Engineer: The target is 4a-hydroxytetrahydrobiopterin dehydratase: MALDAADAAIAALAGWSRQDEKWMQGSYRFSTFPAAIAFVDRVAEIAEAMNHHPFIAIDYKKVTLRLTTWHAGGLTELDLESARRYNEIYETSIPARG

The starting binder is a nanobody, numbered sequentially along its chain: EVQLVESGGGLVQAGESLRLSCAASGSLDKILQMGWYRQPPGKQREGVAAISYTGITFYAESVKGRFAISKANAKNTVYLQMNSLRPEDTAVYYCKVIGLFPSYWGQGTQVTVSS

Predicted starting complex, target first:
């Protein structure tokens, strides 16, 4: 995927940014540690279903996901679709806004 | 093609209950999550409750203890039992089904809670 196309698509993904030529990263904050863990369990379900797995980092109440497509040597639509799914489940994991 | 059929909305008095249902039909890929969102008058759409493929449930804090989500896997149907309804629960309620590559939205059902 061309980098400018990746940047345009990632700009539409709340909380995500391109880290380098091959990786994108998204971060999610939670009010409690158990909520962060529950989110990670849901991420694991999606990753298994898509057969496409992020690197997962848990720093107390913050979860950071990193995505790339190893076989393509960089970012693909599968990384973008994965990030979209993760944002969708996050929206049901936080209190109502505004 | 996937179709979502929502039902159970209506007008009720504060303190009463409603049960929403959403049946998913058509050529369904793996369903990752089923859930409910709502859009109160003049506000942004917000998540209400969700149930994952493996049965893990999630609730917005404002409805915890009053609403219960459940599913009937054999029917690809999700339910939202809404108890002790309050006027602030008034909203259009949307079913959402998260699939592998597309997610699907229902058309919405109105819930109105009068004082």
């Amino acid at each position: 995927m061309a980098l400018d196309a990746a940047d345009a698509a990632i700009a539409a993904l709340a909380g995500w940014s391109r880290q380098d030529e091959k990786w994108m990263q998204g971060s999610y904050r939670f009010s409690t540690f158990p909520a962060a863990i529950a989110f990670v369990d849901r991420v694991a379900e999606i990753a298994e279903a898509m057969n496409h797995h992020p690197f997962i980092a848990i720093d107390y109440k913050k979860v950071t996901l990193r995505l790339t497509t190893w076989h393509a040597g960089g970012l693909t639509e599968l990384d973008l679709e994965s990030a979209r799914r993760y944002n969708e489940i996050y929206e049901t994991s936080i209190p109502a806004r505004g | 093609e996937v179709q979502l059929v929502e039902s159970g909305g209506g007008l009720v008095q504060a303190g009463e209950s409603l049960r929403l249902s959403c049946a998913a039909s058509g050529s369904l890929d793996k369903i990752l999550q089923m859930g409910w969102y709502r859009q109160p008058p003049g506000k942004q759409r917000e998540g209400v409750a969700a149930i994952s493929y493996t049965g893990i449930t999630f609730y917005a804090e404002s409805v915890k203890g009053r609403f219960a989500i459940s599913k009937a896997n054999a029917k690809n149907t999700v339910y939202l039992q809404m108890n002790s309804l309050r006027p602030e629960d008034t909203a259009v309620y949307y079913c959402k089904v998260i699939g592998l590559f597309p997610s699907y939205w229902g058309q919405g059902t109105q819930v109105t809670v009068s004082s």

Where do they meet?

Analyst: On a mostly helical surface of the target. The binder's CDR1 touches Arg42, Ile46 and Ala49, and CDR2 hydrogen-bonds to Glu45. CDR3 reaches Ala49, Met50, Leu78, Glu81, Arg85 and Glu88, while the framework rests against Thr92. All structures and binding changes here are computed, not measured.

Engineer: Which way does predicted affinity move with S52D/G99E?

Analyst: Downward, and the pose becomes uncertain. Ser52 in CDR2 hydrogen-bonds to the target's Glu45, which an aspartate would probably repel. Gly99 in CDR3 only grazes the target's Arg85, and its share is unclear.

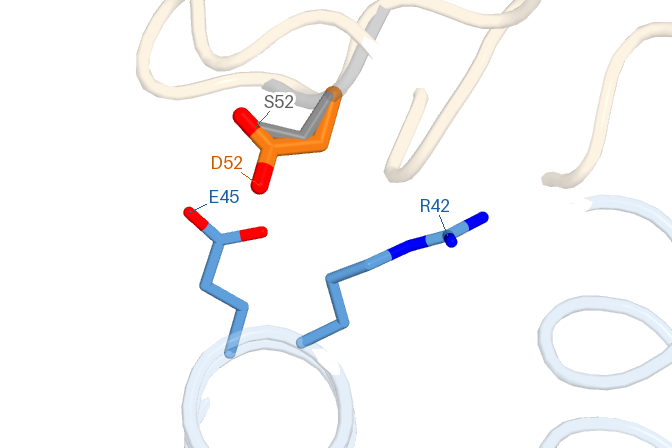
S52D near target Arg42 and Glu45, overlaid on the earlier pose, with old side chains gray, new ones orange and target residues blue. Here and below, any dashes link polar atoms that lie close in one sampled model; the text follows the consensus of the predictions, so the two can differ.

Engineer: Tell me whether I56K/P102A gains or loses predicted affinity.

Analyst: It gains, becoming the current lead. Ile56 in CDR2 barely reaches the target's Glu45, whereas lysine packs against Asp41 and Glu45 and forms salt bridges with both, a plausible source of the gain. Ala102 in CDR3 brushes the target's Arg85, where proline has no steady contact. The binder's Tyr53 also settles against Ala49, and the backbone hydrogen bond to Arg85 passes from Phe101 to Leu100.

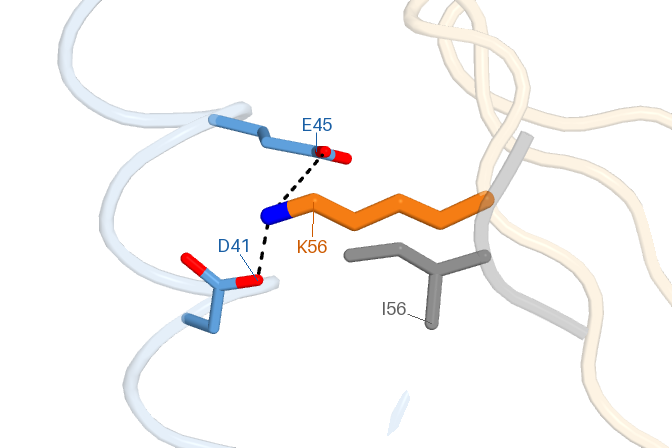
I56K with target Asp41 and Glu45.

Engineer: Suppose I say K30I/T54N would impair recognition of the target. True?

Analyst: True, the prediction is much poorer, with no reliable pose. Lys30 in CDR1 lies against the target's Ala49, and Thr54 in CDR2 packs and hydrogen-bonds with Glu45. Either replacement might disturb that stretch of helix contact.

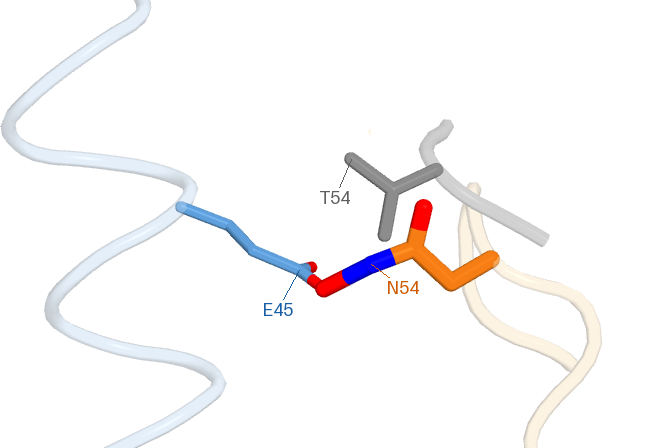
T54N with target Glu45.

Engineer: Would Y53E/S103H hurt how this binder sticks?

Analyst: Yes, it's predicted to hurt badly, leaving the placement in doubt. Tyr53 in CDR2 covers the target's Glu45 and Ala49 and hydrogen-bonds to the Glu45 backbone. Glutamate swaps that ring for a likely repulsive charge. In CDR3, histidine may be too bulky to reproduce Ser103's hydrogen bond to the target's Glu88.

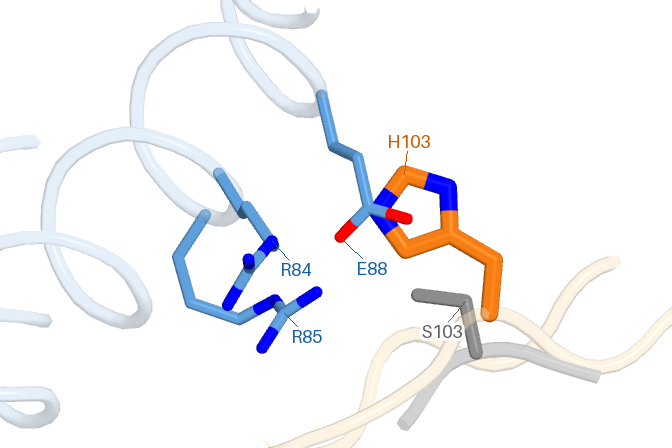
S103H overlaid on the earlier pose, with target Arg84, Arg85 and Glu88.

Engineer: Where does T54I/F101D take the predicted affinity?

Analyst: Down, without a dependable pose. Isoleucine lacks the hydroxyl that Thr54 offers the target's Glu45. Phe101 in CDR3 packs against the target's Glu81, so aspartate would put one acid beside another, which is probably unfavorable.

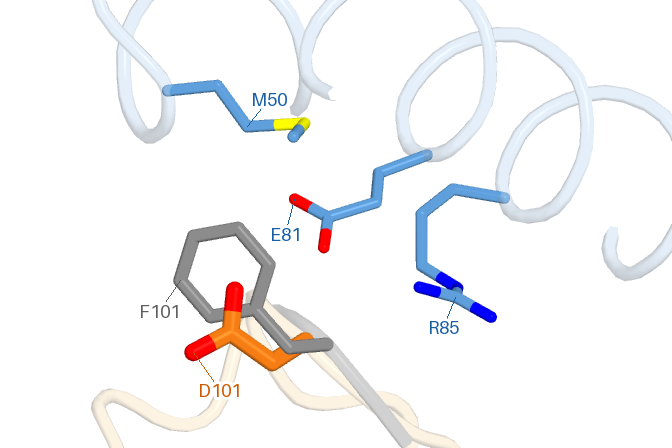
F101D with target Met50, Glu81 and Arg85.

Engineer: Does S52E/Y53L/F101N gain or lose affinity?

Analyst: It loses heavily in the prediction, and no convincing pose emerges. Glutamate replaces Ser52's hydrogen-bonding hydroxyl with a charge like that of its partner, the target's Glu45. The other mutations remove the rings lying against the target's Ala49 and Glu81. Any of these could contribute.

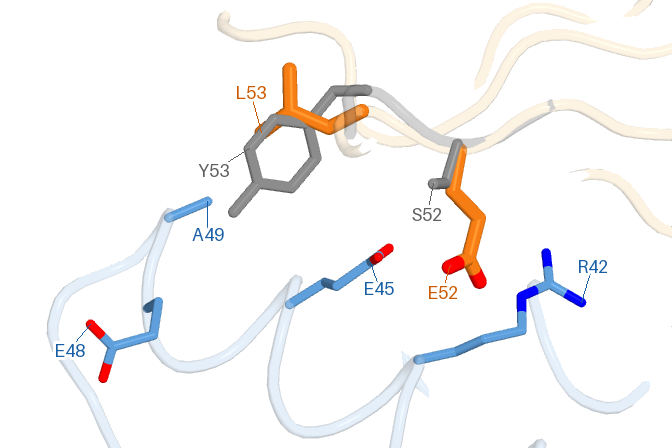
S52E/Y53L overlaid on the earlier pose, with target Arg42, Glu45, Glu48 and Ala49.

Engineer: Is it true that Y53A/S103R would impair recognition?

Analyst: Yes, severely, according to the model, which cannot place the mutant confidently. Alanine offers little of Tyr53's surface to the target's Glu45 and Ala49. Arginine could in principle pair with Ser103's partner, Glu88, but the target's Arg84 and Arg85 are nearby and might repel it.

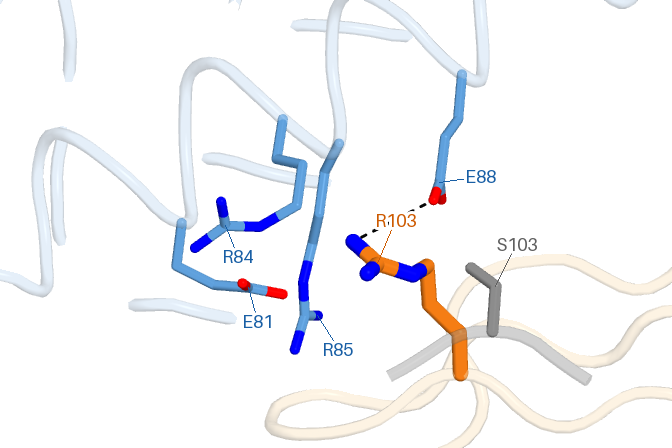
S103R with target Glu81, Arg84, Arg85 and Glu88.

Engineer: Would K96R/G99R/S103N weaken binding?

Analyst: Yes, it's expected to, though the pose is unresolved. All three sit in CDR3. In the current lead, Lys96 only skims the target's Glu88 and Glu91. Arg99 would bring positive charge near the target's Arg85, and asparagine may not preserve Ser103's bond to Glu88. Their effects can't be separated.

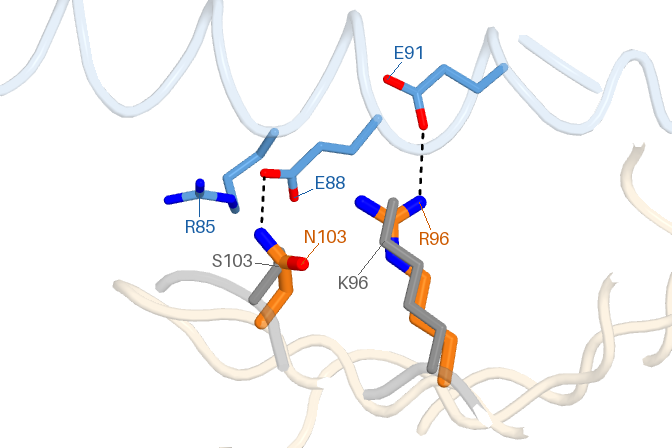
S103N/K96R with target Arg85, Glu88 and Glu91.

Engineer: Which direction does predicted affinity go with L100I/F101V?

Analyst: Downward. Leu100 in CDR3 packs against the target's Ala49 and Met50. Isoleucine keeps Met50 and the backbone bond to Arg85 but loses Ala49. Valine merely brushes the target's Glu81 and Arg85, where Phe101 packs on Glu81. These beta-branched side chains apparently lack the reach.

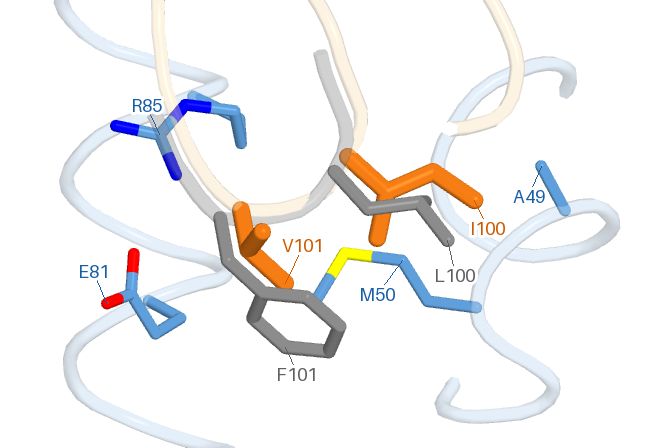
L100I/F101V with target Ala49, Met50, Glu81 and Arg85.

Engineer: Tell me whether L32Q/S103N gains or loses.

Analyst: It loses a great deal of predicted affinity and has no trustworthy pose. Leu32 in CDR1 nestles against the target's Ile46 and Arg85, where a polar amide probably fits poorly. Ser103's hydroxyl, bonded to the target's Glu88, is removed again too.

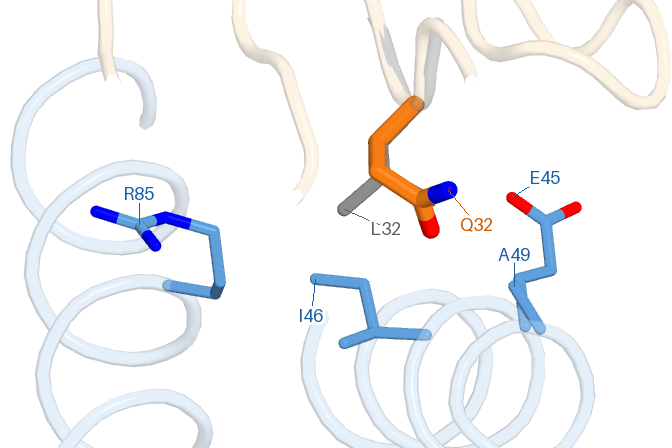
L32Q overlaid on the earlier pose, with target Glu45, Ile46, Ala49 and Arg85.

Engineer: Q33E/I98L/G99E would impair recognition. True?

Analyst: Not true. Predicted recognition improves, and this becomes the current lead. In CDR1, Glu33 turns glutamine's hydrogen bond with the target's Arg42 into a salt bridge. In CDR3, Leu98 keeps isoleucine's packing against Glu88 and adds Arg85, which Glu99 only grazes.

The binder's Leu32 also gains Ala49 and Met50, and Lys30 bonds to the Ala49 backbone. Meanwhile Tyr53 lets go of Glu45, and Lys56 loses its salt bridge there. With G99E acceptable here, S52D looks the likelier cause of the first mutant's decline.

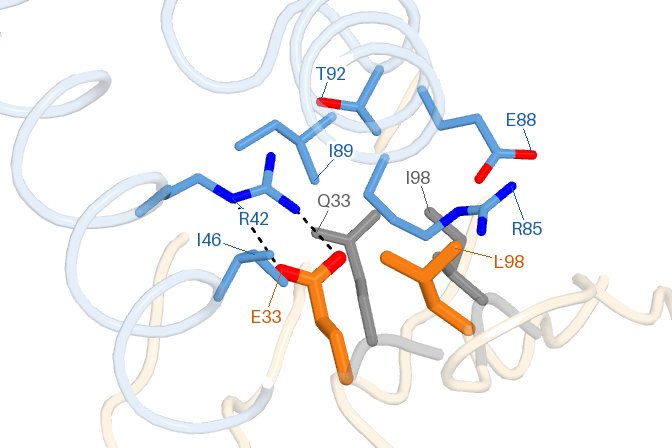
I98L/Q33E with target Arg42, Ile46, Arg85, Glu88, Ile89 and Thr92.

Engineer: Would T54P/F58W/Y59I, all in CDR2, hurt binding?

Analyst: Yes, it's predicted to hurt. Tryptophan keeps Phe58's packing against the target's Asp41, Arg42 and Glu45, even adding a hydrogen bond to Asp41. But proline gives up Thr54's bond to Glu45, and isoleucine loses Tyr59's faint touch on the target's Ile94. The binder's Leu32 and Tyr53 both come off Ala49, suggesting a shift that outweighs the new bond.

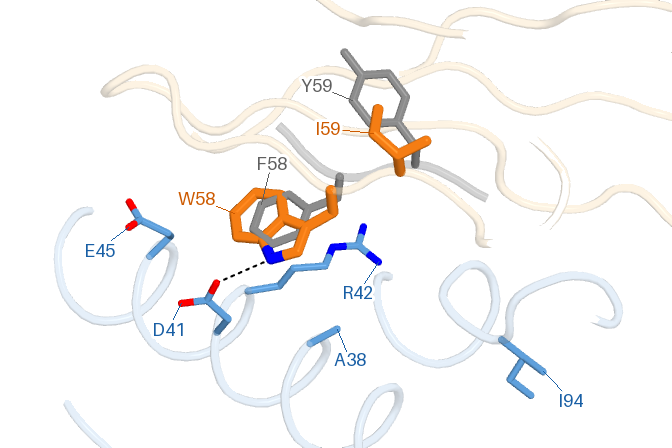
F58W/Y59I with target Ala38, Asp41, Arg42, Glu45 and Ile94.

Engineer: How does predicted affinity move with F58N/L98Q?

Analyst: Sharply downward, with the pose uncertain. Phe58 lies across the target's Asp41, Arg42 and Glu45, and Leu98 against Arg85 and Glu88. Charged side chains have nonpolar stems, which probably suit these hydrophobic residues better than amides.

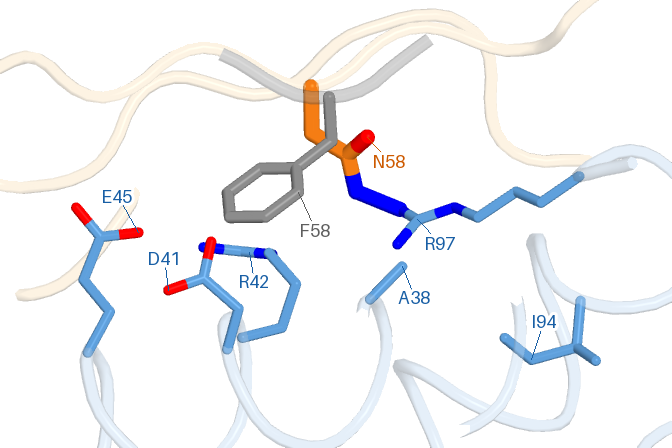
F58N with target Ala38, Asp41, Arg42, Glu45, Ile94 and Arg97.

Engineer: Is S52H/T54N/F101V a gain or a loss?

Analyst: A large predicted loss, with no settled pose. Ser52 and Thr54 both pack and hydrogen-bond with the target's Glu45, and their larger replacements may crowd it. Valine also removes Phe101's ring from the target's Glu81.

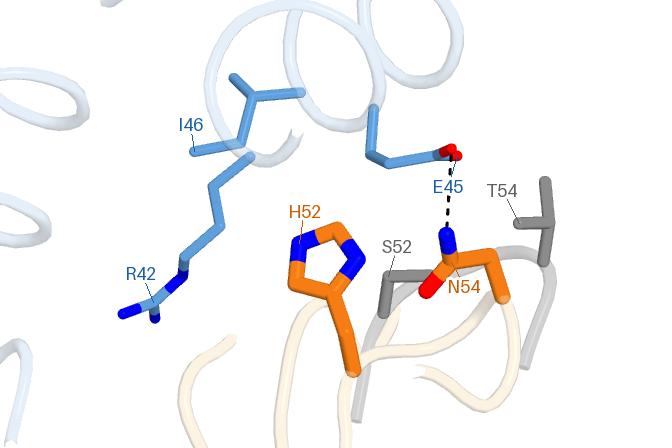
S52H/T54N with target Arg42, Glu45 and Ile46.

Engineer: Would it be true to say T54G/K96R impairs recognition?

Analyst: No, recognition is predicted to improve, making this the current lead. Lys96 hardly touches the target's Glu88, while arginine packs against it and forms a salt bridge. Glycine surrenders Thr54's bond and most of its contact with the target's Glu45, so that bond is evidently dispensable here. The salt bridge plausibly explains the gain, although neither mutation appears alone. The earlier decline involving K96R may owe more to its companions.

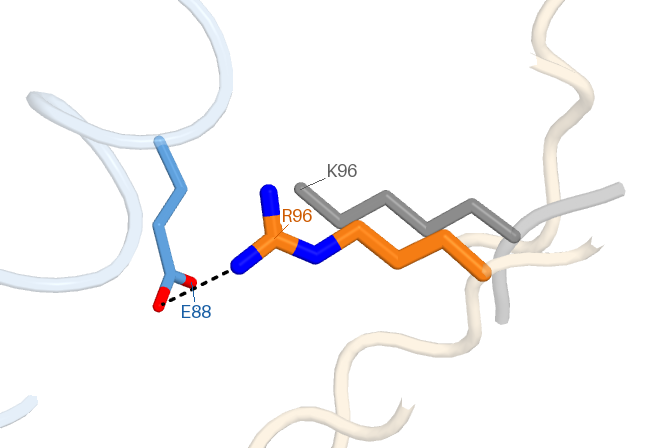
K96R with target Glu88.

Engineer: Would Y53K/L100E hurt the binder's hold?

Analyst: Yes, the expected damage is large, and the placement is doubtful. Tyr53 rests on the target's Ala49. Leu100 rests on Met50, with its backbone bonded to Arg85. Both mutations put charges against nonpolar surface, probably a poor match.

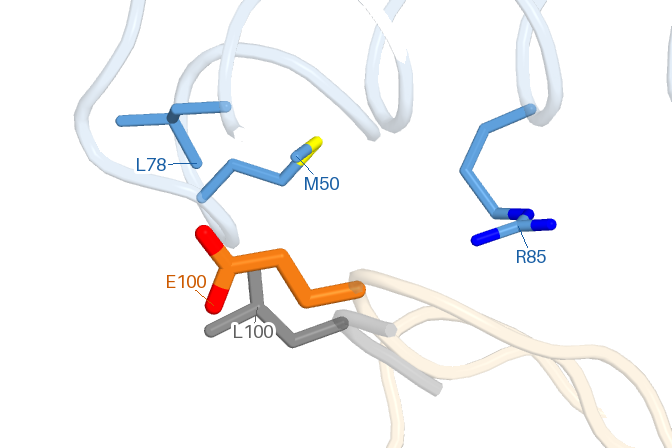
L100E overlaid on the earlier pose, with target Met50, Leu78 and Arg85.

Engineer: Which way does K30R/K56R/L98E send predicted affinity?

Analyst: Far down, without a credible pose. Lys30 packs and hydrogen-bonds with the target's Ala49, while Lys56 forms a salt bridge with Asp41. Arginines keep those charges but change the shapes. The stronger suspect is glutamate, which replaces Leu98's packing with an acid beside the target's Glu88.

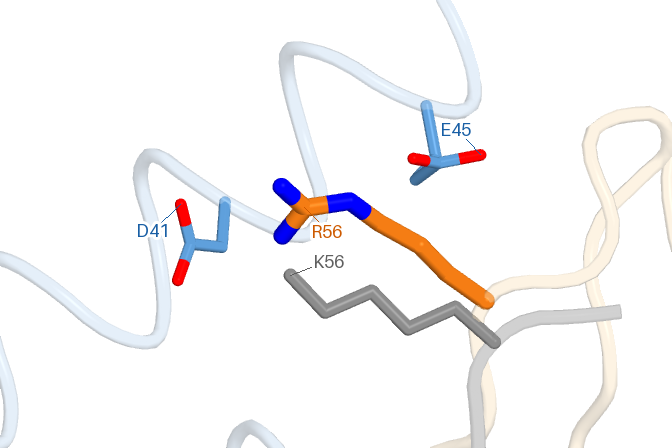
K56R with target Asp41 and Glu45.

Engineer: Tell me whether L32Y/L98W/L100G gains or loses affinity.

Analyst: It loses substantially in the prediction, and its pose is unclear. Leu32 fits among the target's Ile46, Ala49, Met50 and Arg85, and Leu98 against Arg85 and Glu88. Large rings may overfill those spaces, while glycine removes the side chain that Leu100 lays on the target's Met50.

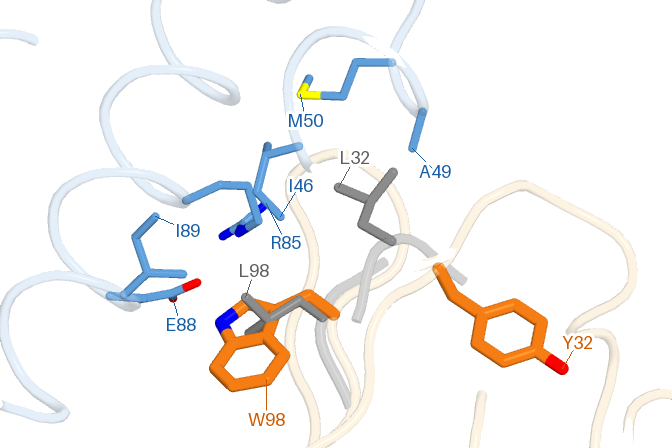
L98W/L32Y overlaid on the earlier pose, with target Ile46, Ala49, Met50, Arg85, Glu88 and Ile89.

Engineer: Which design comes out best overall?

Analyst: The one carrying Q33E/T54G/I56K/K96R/I98L/G99E/P102A. Its predicted binding is far better than the starting binder's, with moderate confidence in the interface. Its sequence is: EVQLVESGGGLVQAGESLRLSCAASGSLDKILEMGWYRQPPGKQREGVAAISYGGKTFYAESVKGRFAISKANAKNTVYLQMNSLRPEDTAVYYCRVLELFASYWGQGTQVTVSS

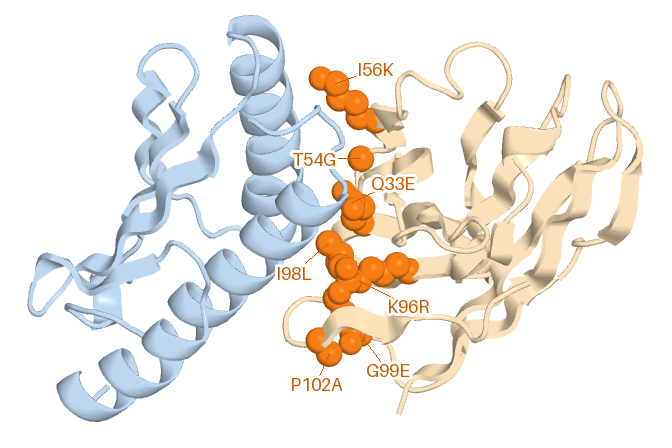
The whole final complex, with the target pale blue, the binder pale orange and side chains that differ from the start as orange spheres.

Engineer: So what does this target want from a binder?

Analyst: The predictions favor complementary charges around snug hydrophobic packing, though mutations always come in groups, so individual roles are inferred. The binder's Glu33, Lys56 and Arg96 pair with the target's Arg42, Asp41 and Glu88, respectively. Leucines at binder positions 32, 98 and 100 cover the target's Ile46, Ala49, Met50, Arg85 and Glu88. Aromatic rings suit binder positions 53, 58 and 101, against Ala49, Arg42 and Glu45, and Glu81.

Small serines at binder positions 52 and 103 hydrogen-bond to Glu45 and Glu88, and Lys30 bonds to the Ala49 backbone. The backbone at binder positions 99 and 100 holds Arg85, the framework's Tyr37 and Gly47 meet Thr92, and position 54 can shrink to glycine.

The predictions argue against enlarging those serines, removing those rings, making the leucines polar or bulky, and placing acids against the target's Glu45, Glu81 or Glu88.